# Designing a minibinder for pyridoxamine 5'-phosphate oxidase

The target is a bacterial pyridoxamine 5'-phosphate oxidase.

Target sequence: MGMMETLEERWNRHEGPAVFSTVDPDGTPNAIYVGELRLDAGRGFVIADHYFDKTRRNIDGGSRGSLLFIDGDGKAFQAKGSLSYHTEGPVFHEMKGWQNPKHPGNAAVVLEVEELYSGAEKLAGVS

Starting binder sequence: SERARRAAREVLAAVERFEEDPRLISELAGRLIAYIRVLAREGRVEERDEYSGILEFFIAENPMKHLEALREAAAELRELVEEALRR

Backbone model:
């Protein structure tokens, strides 16, 4: 089973908000809860930037990202990868279509998933 | 289920306290997160996602910068929870 298939299976049953983590150039982490995001099999996670502050600055600084969530079995999963920030184009427009319309919807952040973990175990990318 | 209804009533009470004192934003967020988890476990994933969108107002990095939006979100949350309790 491929990484994205496994991730989709687990994410479909996620419980509660996810934790989105970034780092500044000094290595200081910032972690926030996010509640408006979707998994797109062709891109990874699309995370709405409604009110990012330090997280926005970390993304601007070139941070990679980590998204932690819990599924219906109470198991924690972590998706890690690269980040891109979109204020126009197809992914941005799609986000504007599924976001709560009362949110500002400043940008769509794409977490391109490169690794998937369950606790300490790397579930994908192992040869 | 009775678990979902109990969690919904706790959200409603937390909304009322938040409307009186916005400094109680963390309590409201916590009760809403608990309700979202119950909805997810009961397979009510469309409601999970809708409430997760509202939750975003309360868990933002600096939510008090957007107090008017918080009050509107609390009103929306109250309406959704009250409707859910009528079912």
């Amino acid at each position: 089973m491929g990484m994205m298939e496994t991730l989709e299976e687990r994410w479909n049953r996620h419980e509660g908000p996810a934790v989105f983590s970034t780092v500044d150039p000094d290595g200081t982490p910032n972690a926030i809860y996010v509640g408006e995001l979707r998994l797109d099999a062709g891109r990874g996670f699309v995370i709405a930037d409604h009110y990012f502050d330090k997280t926005r600055r970390n993304i601007d600084g070139g941070s990679r990202g980590s998204l932690l969530f819990i599924d219906g079995d109470g198991k924690a999963f972590q998706a890690k990868g690269s980040l891109s920030y979109h204020t126009e184009g197809p992914v941005f427009h799609e986000m504007k279509g599924w976001q709560n319309p009362k949110h500002p919807g400043n940008a769509a952040v794409v977490l391109e998933v490169e690794e998937l973990y369950s606790g300490a175990e790397k579930l994908a990318g192992v040869s | 289920s009775e678990r979902a209804r109990r969690a919904a009533r706790e959200v409603l009470a937390a909304v009322e306290r938040f409307e009186e004192d916005p400094r109680l934003i963390s309590e409201l967020a916590g009760r809403l997160i608990a309700y979202i988890r119950v909805l997810a476990r009961e397979g009510r994933v469309e409601e999970r996602d809708e409430y997760s969108g509202i939750l975003e107002f309360f868990i933002a990095e600096n939510p008090m910068k957007h107090l008017e939006a918080l009050r509107e979100a609390a009103a929306e949350l109250r309406e959704l929870v009250e409707e859910a309790l009528r079912r």

All structures and binding effects here are computed from models of the complex, not measured.

## The surface around the target's H14 and P17

Q: Binder L55 rests on target P17, while binder E56 touches target V34, H50 and H103 and hydrogen-bonds to the backbone of G35 and E36. What does L55A/E56A do?

A: The predicted effect is neutral, and the starting design remains the parent, the best design so far. A55 only grazes P17, and A56 touches G35 without hydrogen bonds. Binder I36 and I59 replace I33 against P17, which may compensate.

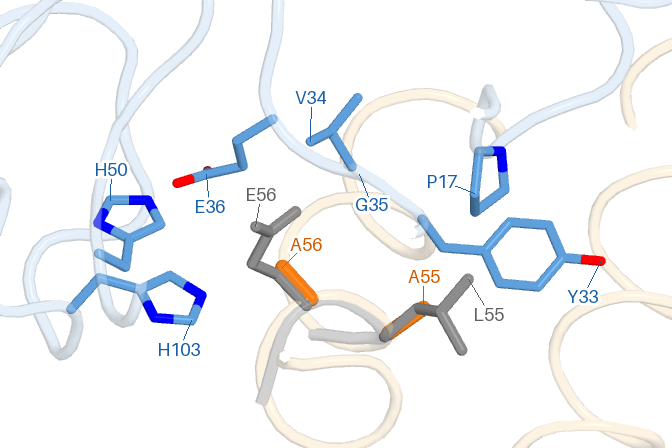
L55A/E56A, with old side chains gray, new ones orange, and target residues, including P17, G35 and E36, blue. Throughout, dashed lines are the polar contacts of just the one model drawn; the text counts only contacts that most of the models share.

Q: Binder R48 hydrogen-bonds to target H14 and the backbone of N12 and H14. Binder E61 touches target I32, F52 and D53 and hydrogen-bonds to N30 and the D53–T55 stretch. How does R48E/E61H fare?

A: The predicted effect is strongly negative, so the parent stays. The variant cannot be placed reliably on the target. Reversing one charge and removing another may disrupt both polar networks.

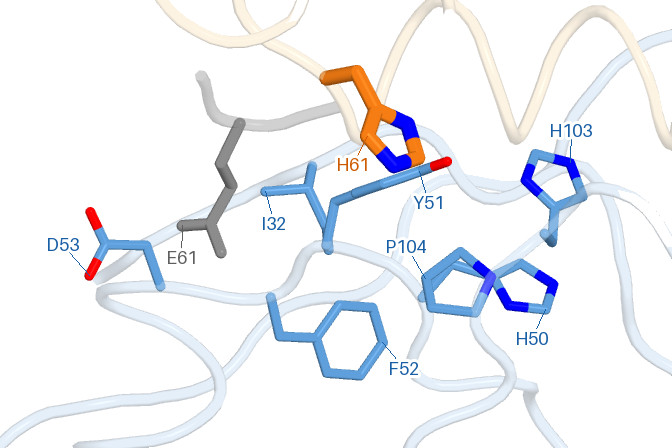
E61H laid onto the parent's pose, near target I32, Y51, F52 and D53.

Q: Binder R48 holds target N12 and H14, and binder E76 forms a salt bridge with target K102. What follows from R48K/E76L?

A: This variant is dropped, with a strongly negative predicted effect. No dependable binding geometry emerges. Lysine keeps the charge but offers fewer hydrogen bonds than arginine, and leucine cannot form a salt bridge, so either could contribute.

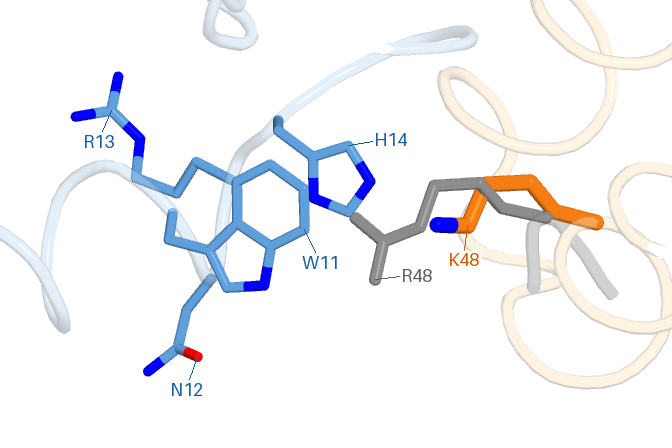
R48K beside target W11, N12, R13 and H14.

Q: What if the same mutation at the target's H14 loop accompanies one at binder I33, which lies against target P17, giving I33N/R48K?

A: The predicted effect is neutral, and the parent is kept. N33 brushes target G16 and P17, K48 has no stable partner, and packing around target E15 is lost, while binder I59 and E61 gain contacts. Since K48 is tolerated here, E76L becomes the likelier cause of the previous result.

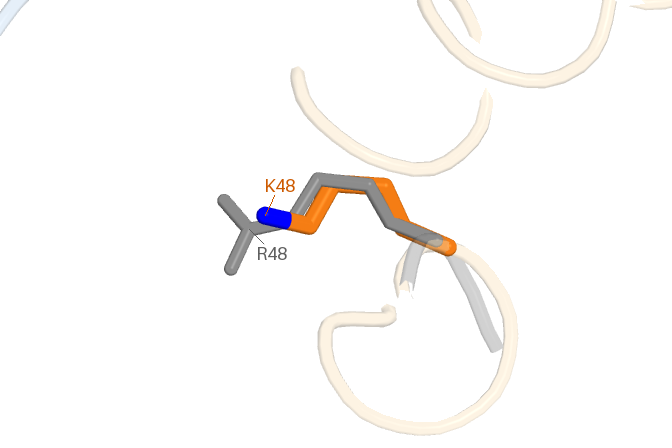
R48K with the parent laid onto the variant's pose and no target residue near enough to draw.

Q: Binder L55 touches target P17, binder I59 meets target Y33 and V34, and binder H66 meets target Y51. How does L55F/I59M/H66F turn out?

A: Its predicted effect is strongly negative, leaving the parent in place. The modelled arrangement is too uncertain to read. All the new side chains are hydrophobic, but a rigid ring or a longer chain may fit poorly where branched ones sat.

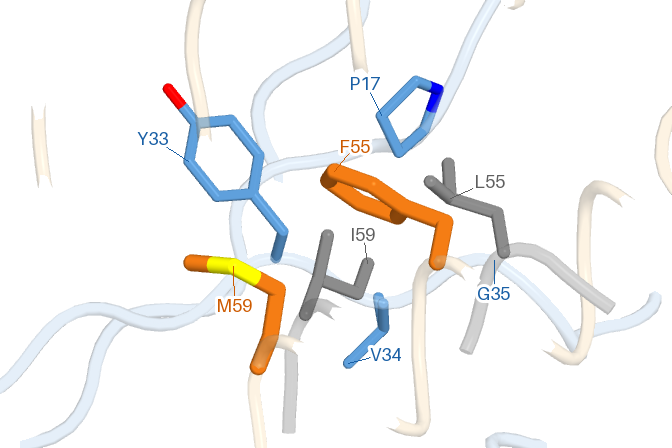
L55F/I59M near target P17, Y33, V34 and G35.

## The target's G35–E36 backbone and N100–H103 loop

Q: Binder L55 covers target P17, and binder E76 pairs with target K102. What comes of L55K/E76Q?

A: The parent stays, as the predicted effect is strongly negative. The binder finds no convincing position. Lysine puts a charge by a nonpolar proline, and glutamine keeps glutamate's shape without its attraction to K102; both are plausible costs.

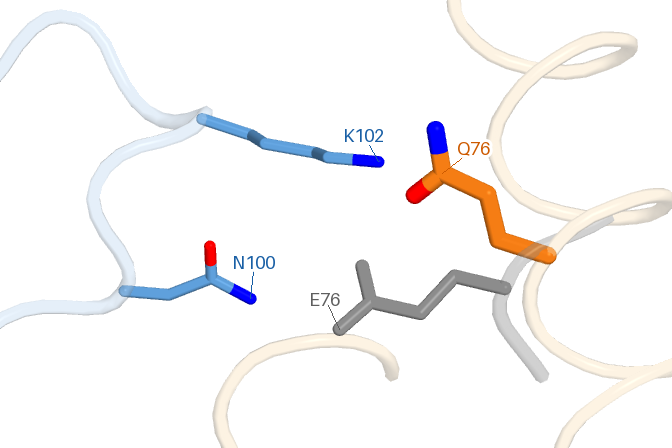
E76Q with target N100 and K102.

Q: Binder R37 leans on target E15, and binder E56 hydrogen-bonds to the backbone of target G35 and E36. What does R37K/E56V change?

A: The predicted effect is neutral, and neither mutation is adopted. K37 still touches E15, while V56 fits against target G35, E36, H50, Y51 and H103. As with alanine, a compact residue at 56 seems able to do without the hydrogen bonds.

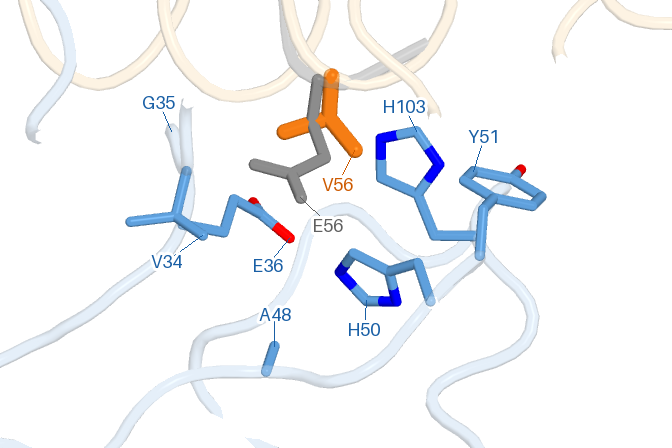
E56V among target G35, E36, H50, Y51 and H103.

Q: Binder R41 makes a salt bridge with target E15, and binder E56 sits by target V34–E36. What about R41N/E56Y?

A: A strongly negative predicted effect rules this variant out. Its placement is unreliable, so new contacts are unknown. Asparagine cannot keep the salt bridge, and tyrosine may be too bulky for a site that accepts alanine and valine.

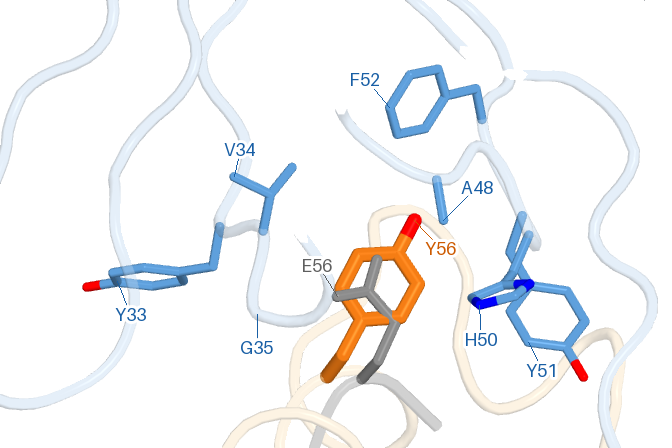
E56Y near target Y33, V34, G35, H50 and Y51.

Q: R41P/E56Y/I59D alters those same positions plus binder I59, which rests on target Y33 and V34. What happens?

A: The predicted effect is strongly negative, and the parent is unchanged. No trustworthy complex is modelled. Besides tyrosine's bulk, proline may distort the binder's second helix, and aspartate puts charge into a hydrophobic contact; their shares cannot be separated.

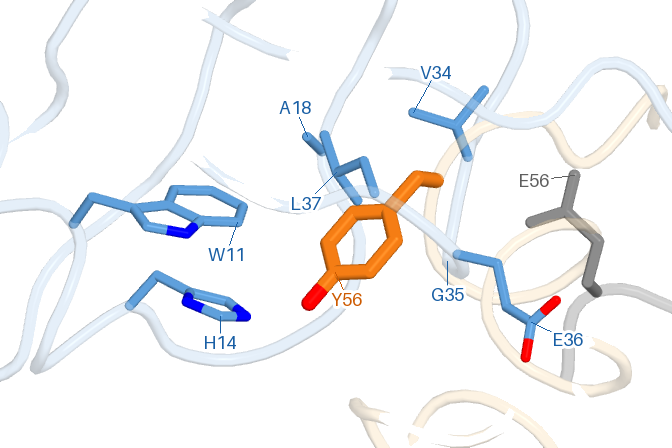
E56Y laid onto the parent's pose, with target W11, H14, V34, G35 and E36.

## Between the target's E15 and H103

Q: Binder I33 touches target P17, and binder F57 lies against target Y51, K102 and H103. How does I33W/F57S fare?

A: The predicted effect is positive, and this variant becomes the parent. W33 spreads over target P17 and Y33 and hydrogen-bonds to the backbone of E15. Binder D49 and S52 gain contacts nearby, while S57 only skims H103 and binder G53 and E56 lose their hold on it. Tryptophan's broad ring and NH donor plausibly outweigh those losses, though neither mutation is tested alone.

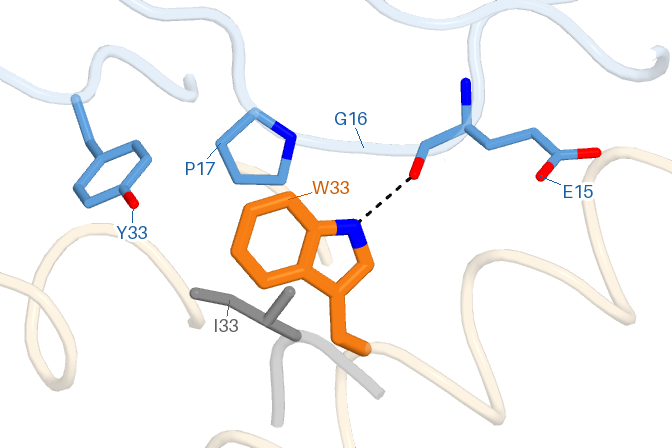
I33W with target E15, G16, P17 and Y33.

Q: In this parent, binder D49 and E76 hydrogen-bond to target H14 and N100 respectively, and binder G53 grazes target G35, E36 and H103. What does D49N/G53T/E76S do?

A: It has a strongly negative predicted effect and is discarded. N49 loses the bond to H14, T53 presses on target E36 and N100, and S76 hydrogen-bonds to target K102. Losing acidic groups near target R38 and K102 may hurt, as may filling the space glycine leaves open.

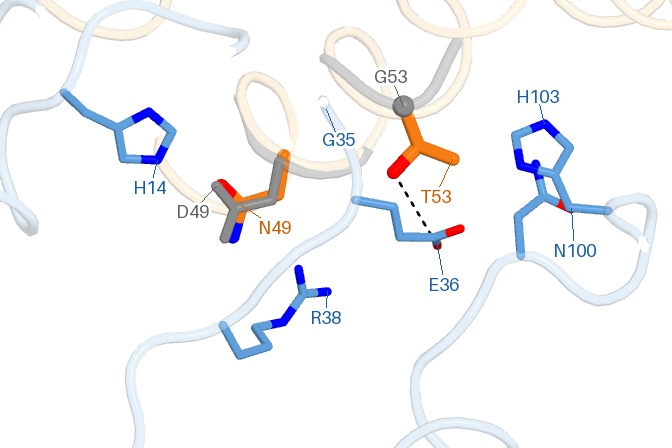
D49N/G53T near target H14, E36, R38, N100 and H103.

Q: Binder S57 makes only glancing contact with target H103, and binder H66 now has no consistent partner. What follows from S57F/H66R?

A: With a positive predicted effect, this variant takes over as parent. The restored F57 meets target K102 and H103, binder R66 and A60 touch target Y51, and binder G53 and E56 regain H103. The likely benefit is recovering this side of the interface while keeping W33.

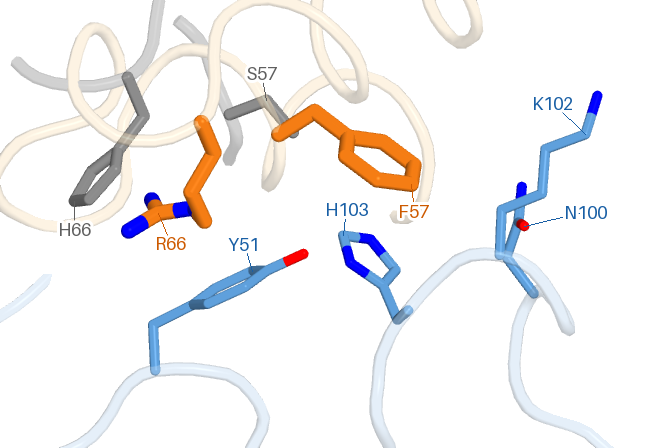
S57F/H66R with target Y51, N100, K102 and H103.

Q: Binder R48 bonds to target N12 and H14, binder R66 lies on target Y51, and binder E72 just reaches target K102. How does R48E/R66Q/E72K turn out?

A: The predicted effect is strongly negative, so the parent stands. The binder shifts: Q66 keeps Y51, but E48 and K72 have no stable contacts, and W33 loses its hydrogen bond, although binder E61 gains some. Glutamate cannot donate hydrogen bonds to backbone carbonyls as arginine can, a possible problem in both R48E variants.

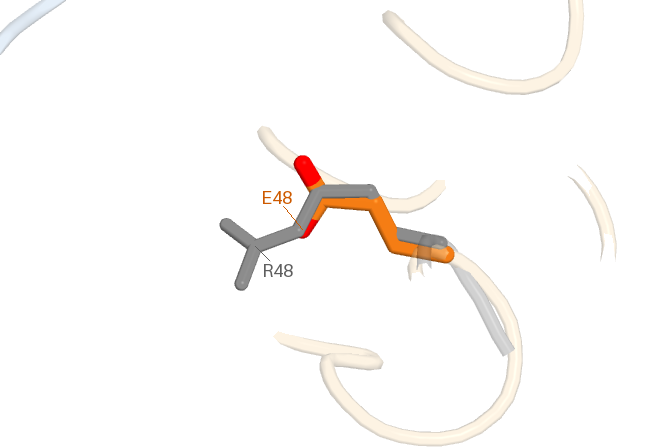
R48E with the parent laid onto the variant's pose and no target residue within drawing range.

## The second helix and the rim

Q: Binder E16 and P63 make no lasting target contact, and binder I36 brushes target E15 and G16. What comes of E16R/I36V/P63A?

A: The predicted effect is positive, and all three mutations pass into the new parent. R16 and A63 remain without partners, and V36 touches as lightly as before. Binder R37, D49 and S52 even lose interactions with target E15, H14 and G35, respectively. The contacts do not explain this gain.

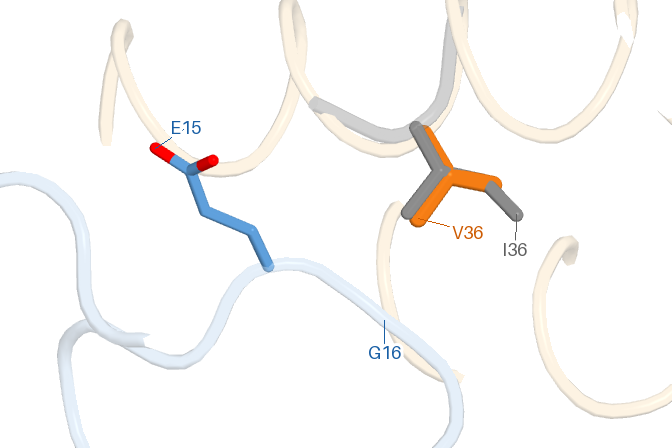
I36V beside target E15 and G16.

Q: Binder R37 rests on target E15, while binder E76 hydrogen-bonds to target N100 and pairs with K102. What about R37L/E76T?

A: The variant is set aside, its predicted effect strongly negative. L37 still touches E15, and binder S52 gains a hydrogen bond to target G35, but T76 scarcely reaches K102. Threonine is short and uncharged, so the lost polar contacts are a likely cause, consistent with the other mutations at 76.

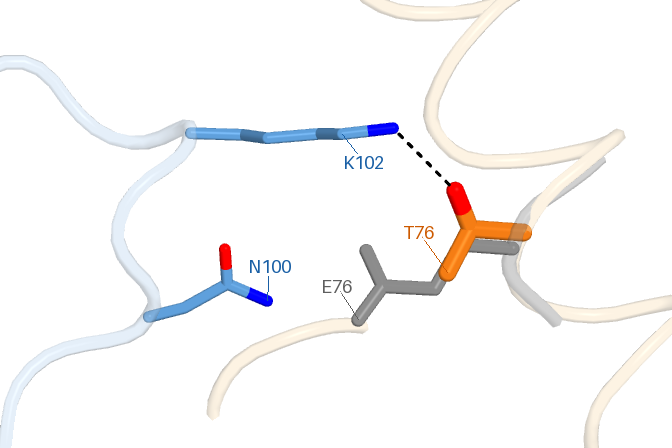
E76T with target N100 and K102.

Q: Binder V45 grazes target N12, and binder E56 touches target V34, G35 and H103 while bonding to the G35–E36 backbone. What does V45S/E56Y do?

A: Here the predicted effect is negative, and the parent is retained. S45 still grazes N12. Y56 touches more of the target, including H50 and Y51, and trades its old hydrogen bonds for one to the backbone of target Y33. Every variant with Y56 falls behind, suggesting that the ring fits poorly despite its wider reach.

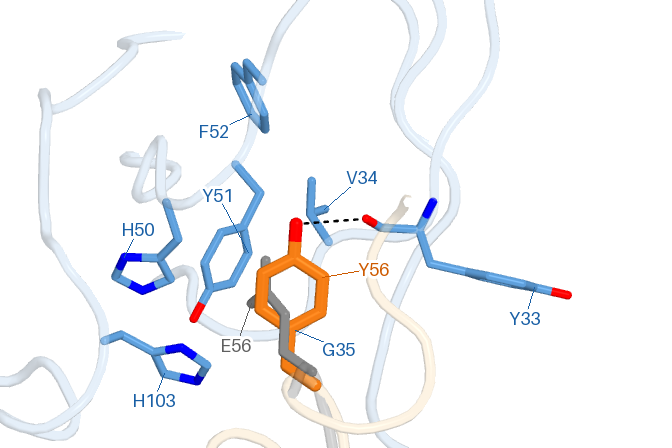
E56Y among target Y33, V34, G35, H50, Y51 and H103.

## The third helix and the following loop

Q: Binder R41 pairs with target E15, binder R48 bonds to target N12 and H14, and binder E61 now touches target I32. How does R41L/R48H/E61R fare?

A: Its predicted effect is strongly negative, and nothing carries forward. L41 touches E15 without a salt bridge, H48 bonds to the backbone of target H14 and G16, and R61 pairs with target D53. Binder R37 regains its bridge to E15, but W33 loses its hydrogen bond and E76 its salt bridge. The new polar contacts apparently cannot replace the old ones.

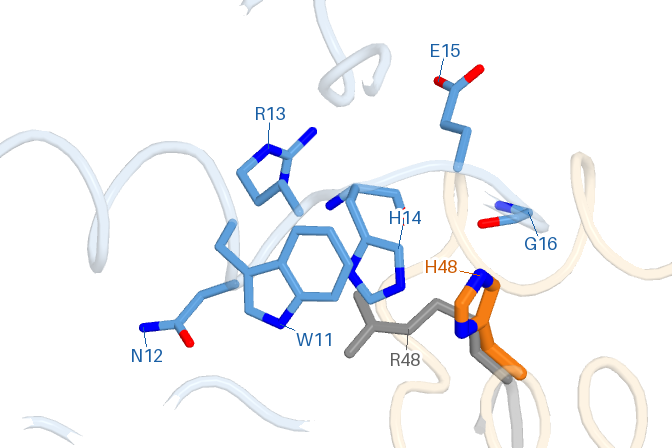
R48H along target W11 through G16.

Q: Binder S52 lightly touches target G16, P17 and G35, and binder R66 lies against target Y51. What happens with S52T/R66F?

A: The predicted effect is strongly negative, so the parent holds. T52 sits more firmly on the same residues, F66 keeps Y51, and binder R37 and D49 regain polar contacts. These contacts do not account for the drop; threonine's weaker preference for helices is one possibility.

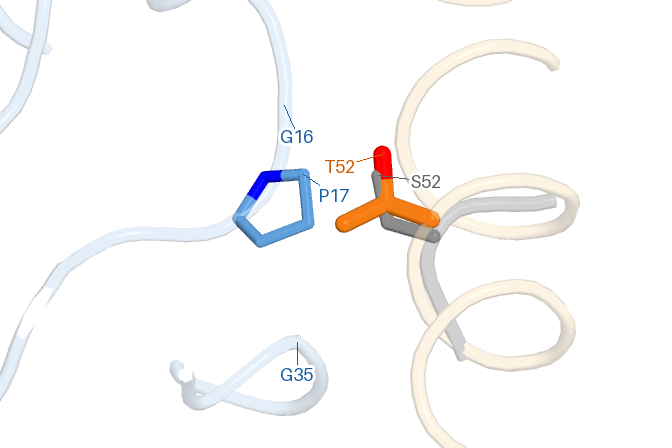
S52T with target G16, P17 and G35.

Q: Binder E56 bonds to the target's G35–E36 backbone, binder F57 covers target K102 and H103, and binder R66 meets target Y51. What follows from E56K/F57Y/R66K?

A: The parent is kept, because the predicted effect is strongly negative. K56 touches only target Y33, Y57 hydrogen-bonds to H103 but leaves K102, and both K66 and binder A60 lose Y51. Binder G53 also loses its bond to H103. Loosening this side probably outweighs the contacts gained near target H14–G16.

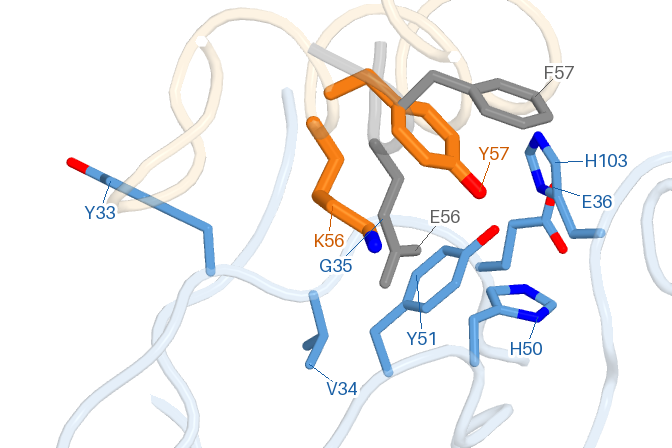
E56K/F57Y near target Y33, G35, E36, Y51 and H103.

## The whole interface

The best design is the starting binder with E16R/I33W/I36V/P63A/H66R; F57 is changed and then restored. Relative to the start, the predicted effect is strongly positive, and the interface is modelled with confidence.

Final binder sequence: SERARRAAREVLAAVRRFEEDPRLISELAGRLWAYVRVLAREGRVEERDEYSGILEFFIAENAMKRLEALREAAAELRELVEEALRR

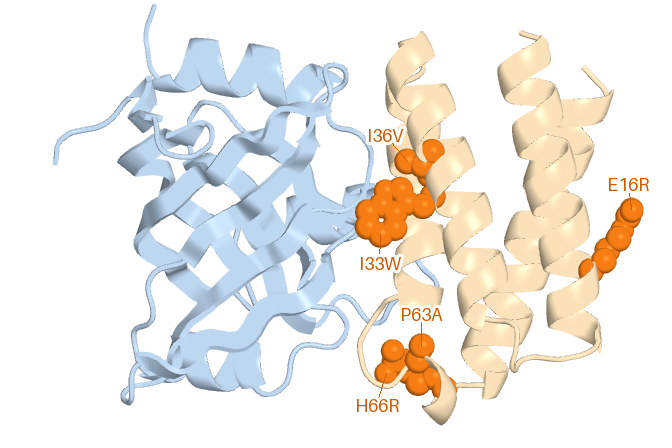
The final complex, with the target pale blue, the binder pale orange and side chains that differ from the start as orange spheres.

The predictions favor a binder that holds both the target's N12–P17 stretch and its N100–H103 loop. On the first, binder W33 combines an aromatic surface with a backbone hydrogen bond, and aliphatic L55 and I59 help it cover target P17. Binder R37, A40 and R41 surround target E15, with R41 supplying the salt bridge. Binder R48 donates hydrogen bonds around target N12 and H14, though lysine is tolerated in one variant.

On the other side, they favor glutamate at binder 76 for target N100 and K102: every variant replacing it fares far worse, although each also carries other mutations. Binder G53 and F57 offer a backbone hydrogen bond and an aromatic face to target H103, while binder A60 and R66 cover target Y51. In between, binder position 56 suits glutamate and tolerates alanine or valine.

The predictions disfavor variants with tyrosine or lysine at binder 56, glutamate at 48, charged or reshaped bulky side chains at 55 and 59, threonine at 52 or 53, or loss of R41 or E61. Because these mutations all come in combinations, each warning is an inference, and added contacts alone do not ensure better predicted binding.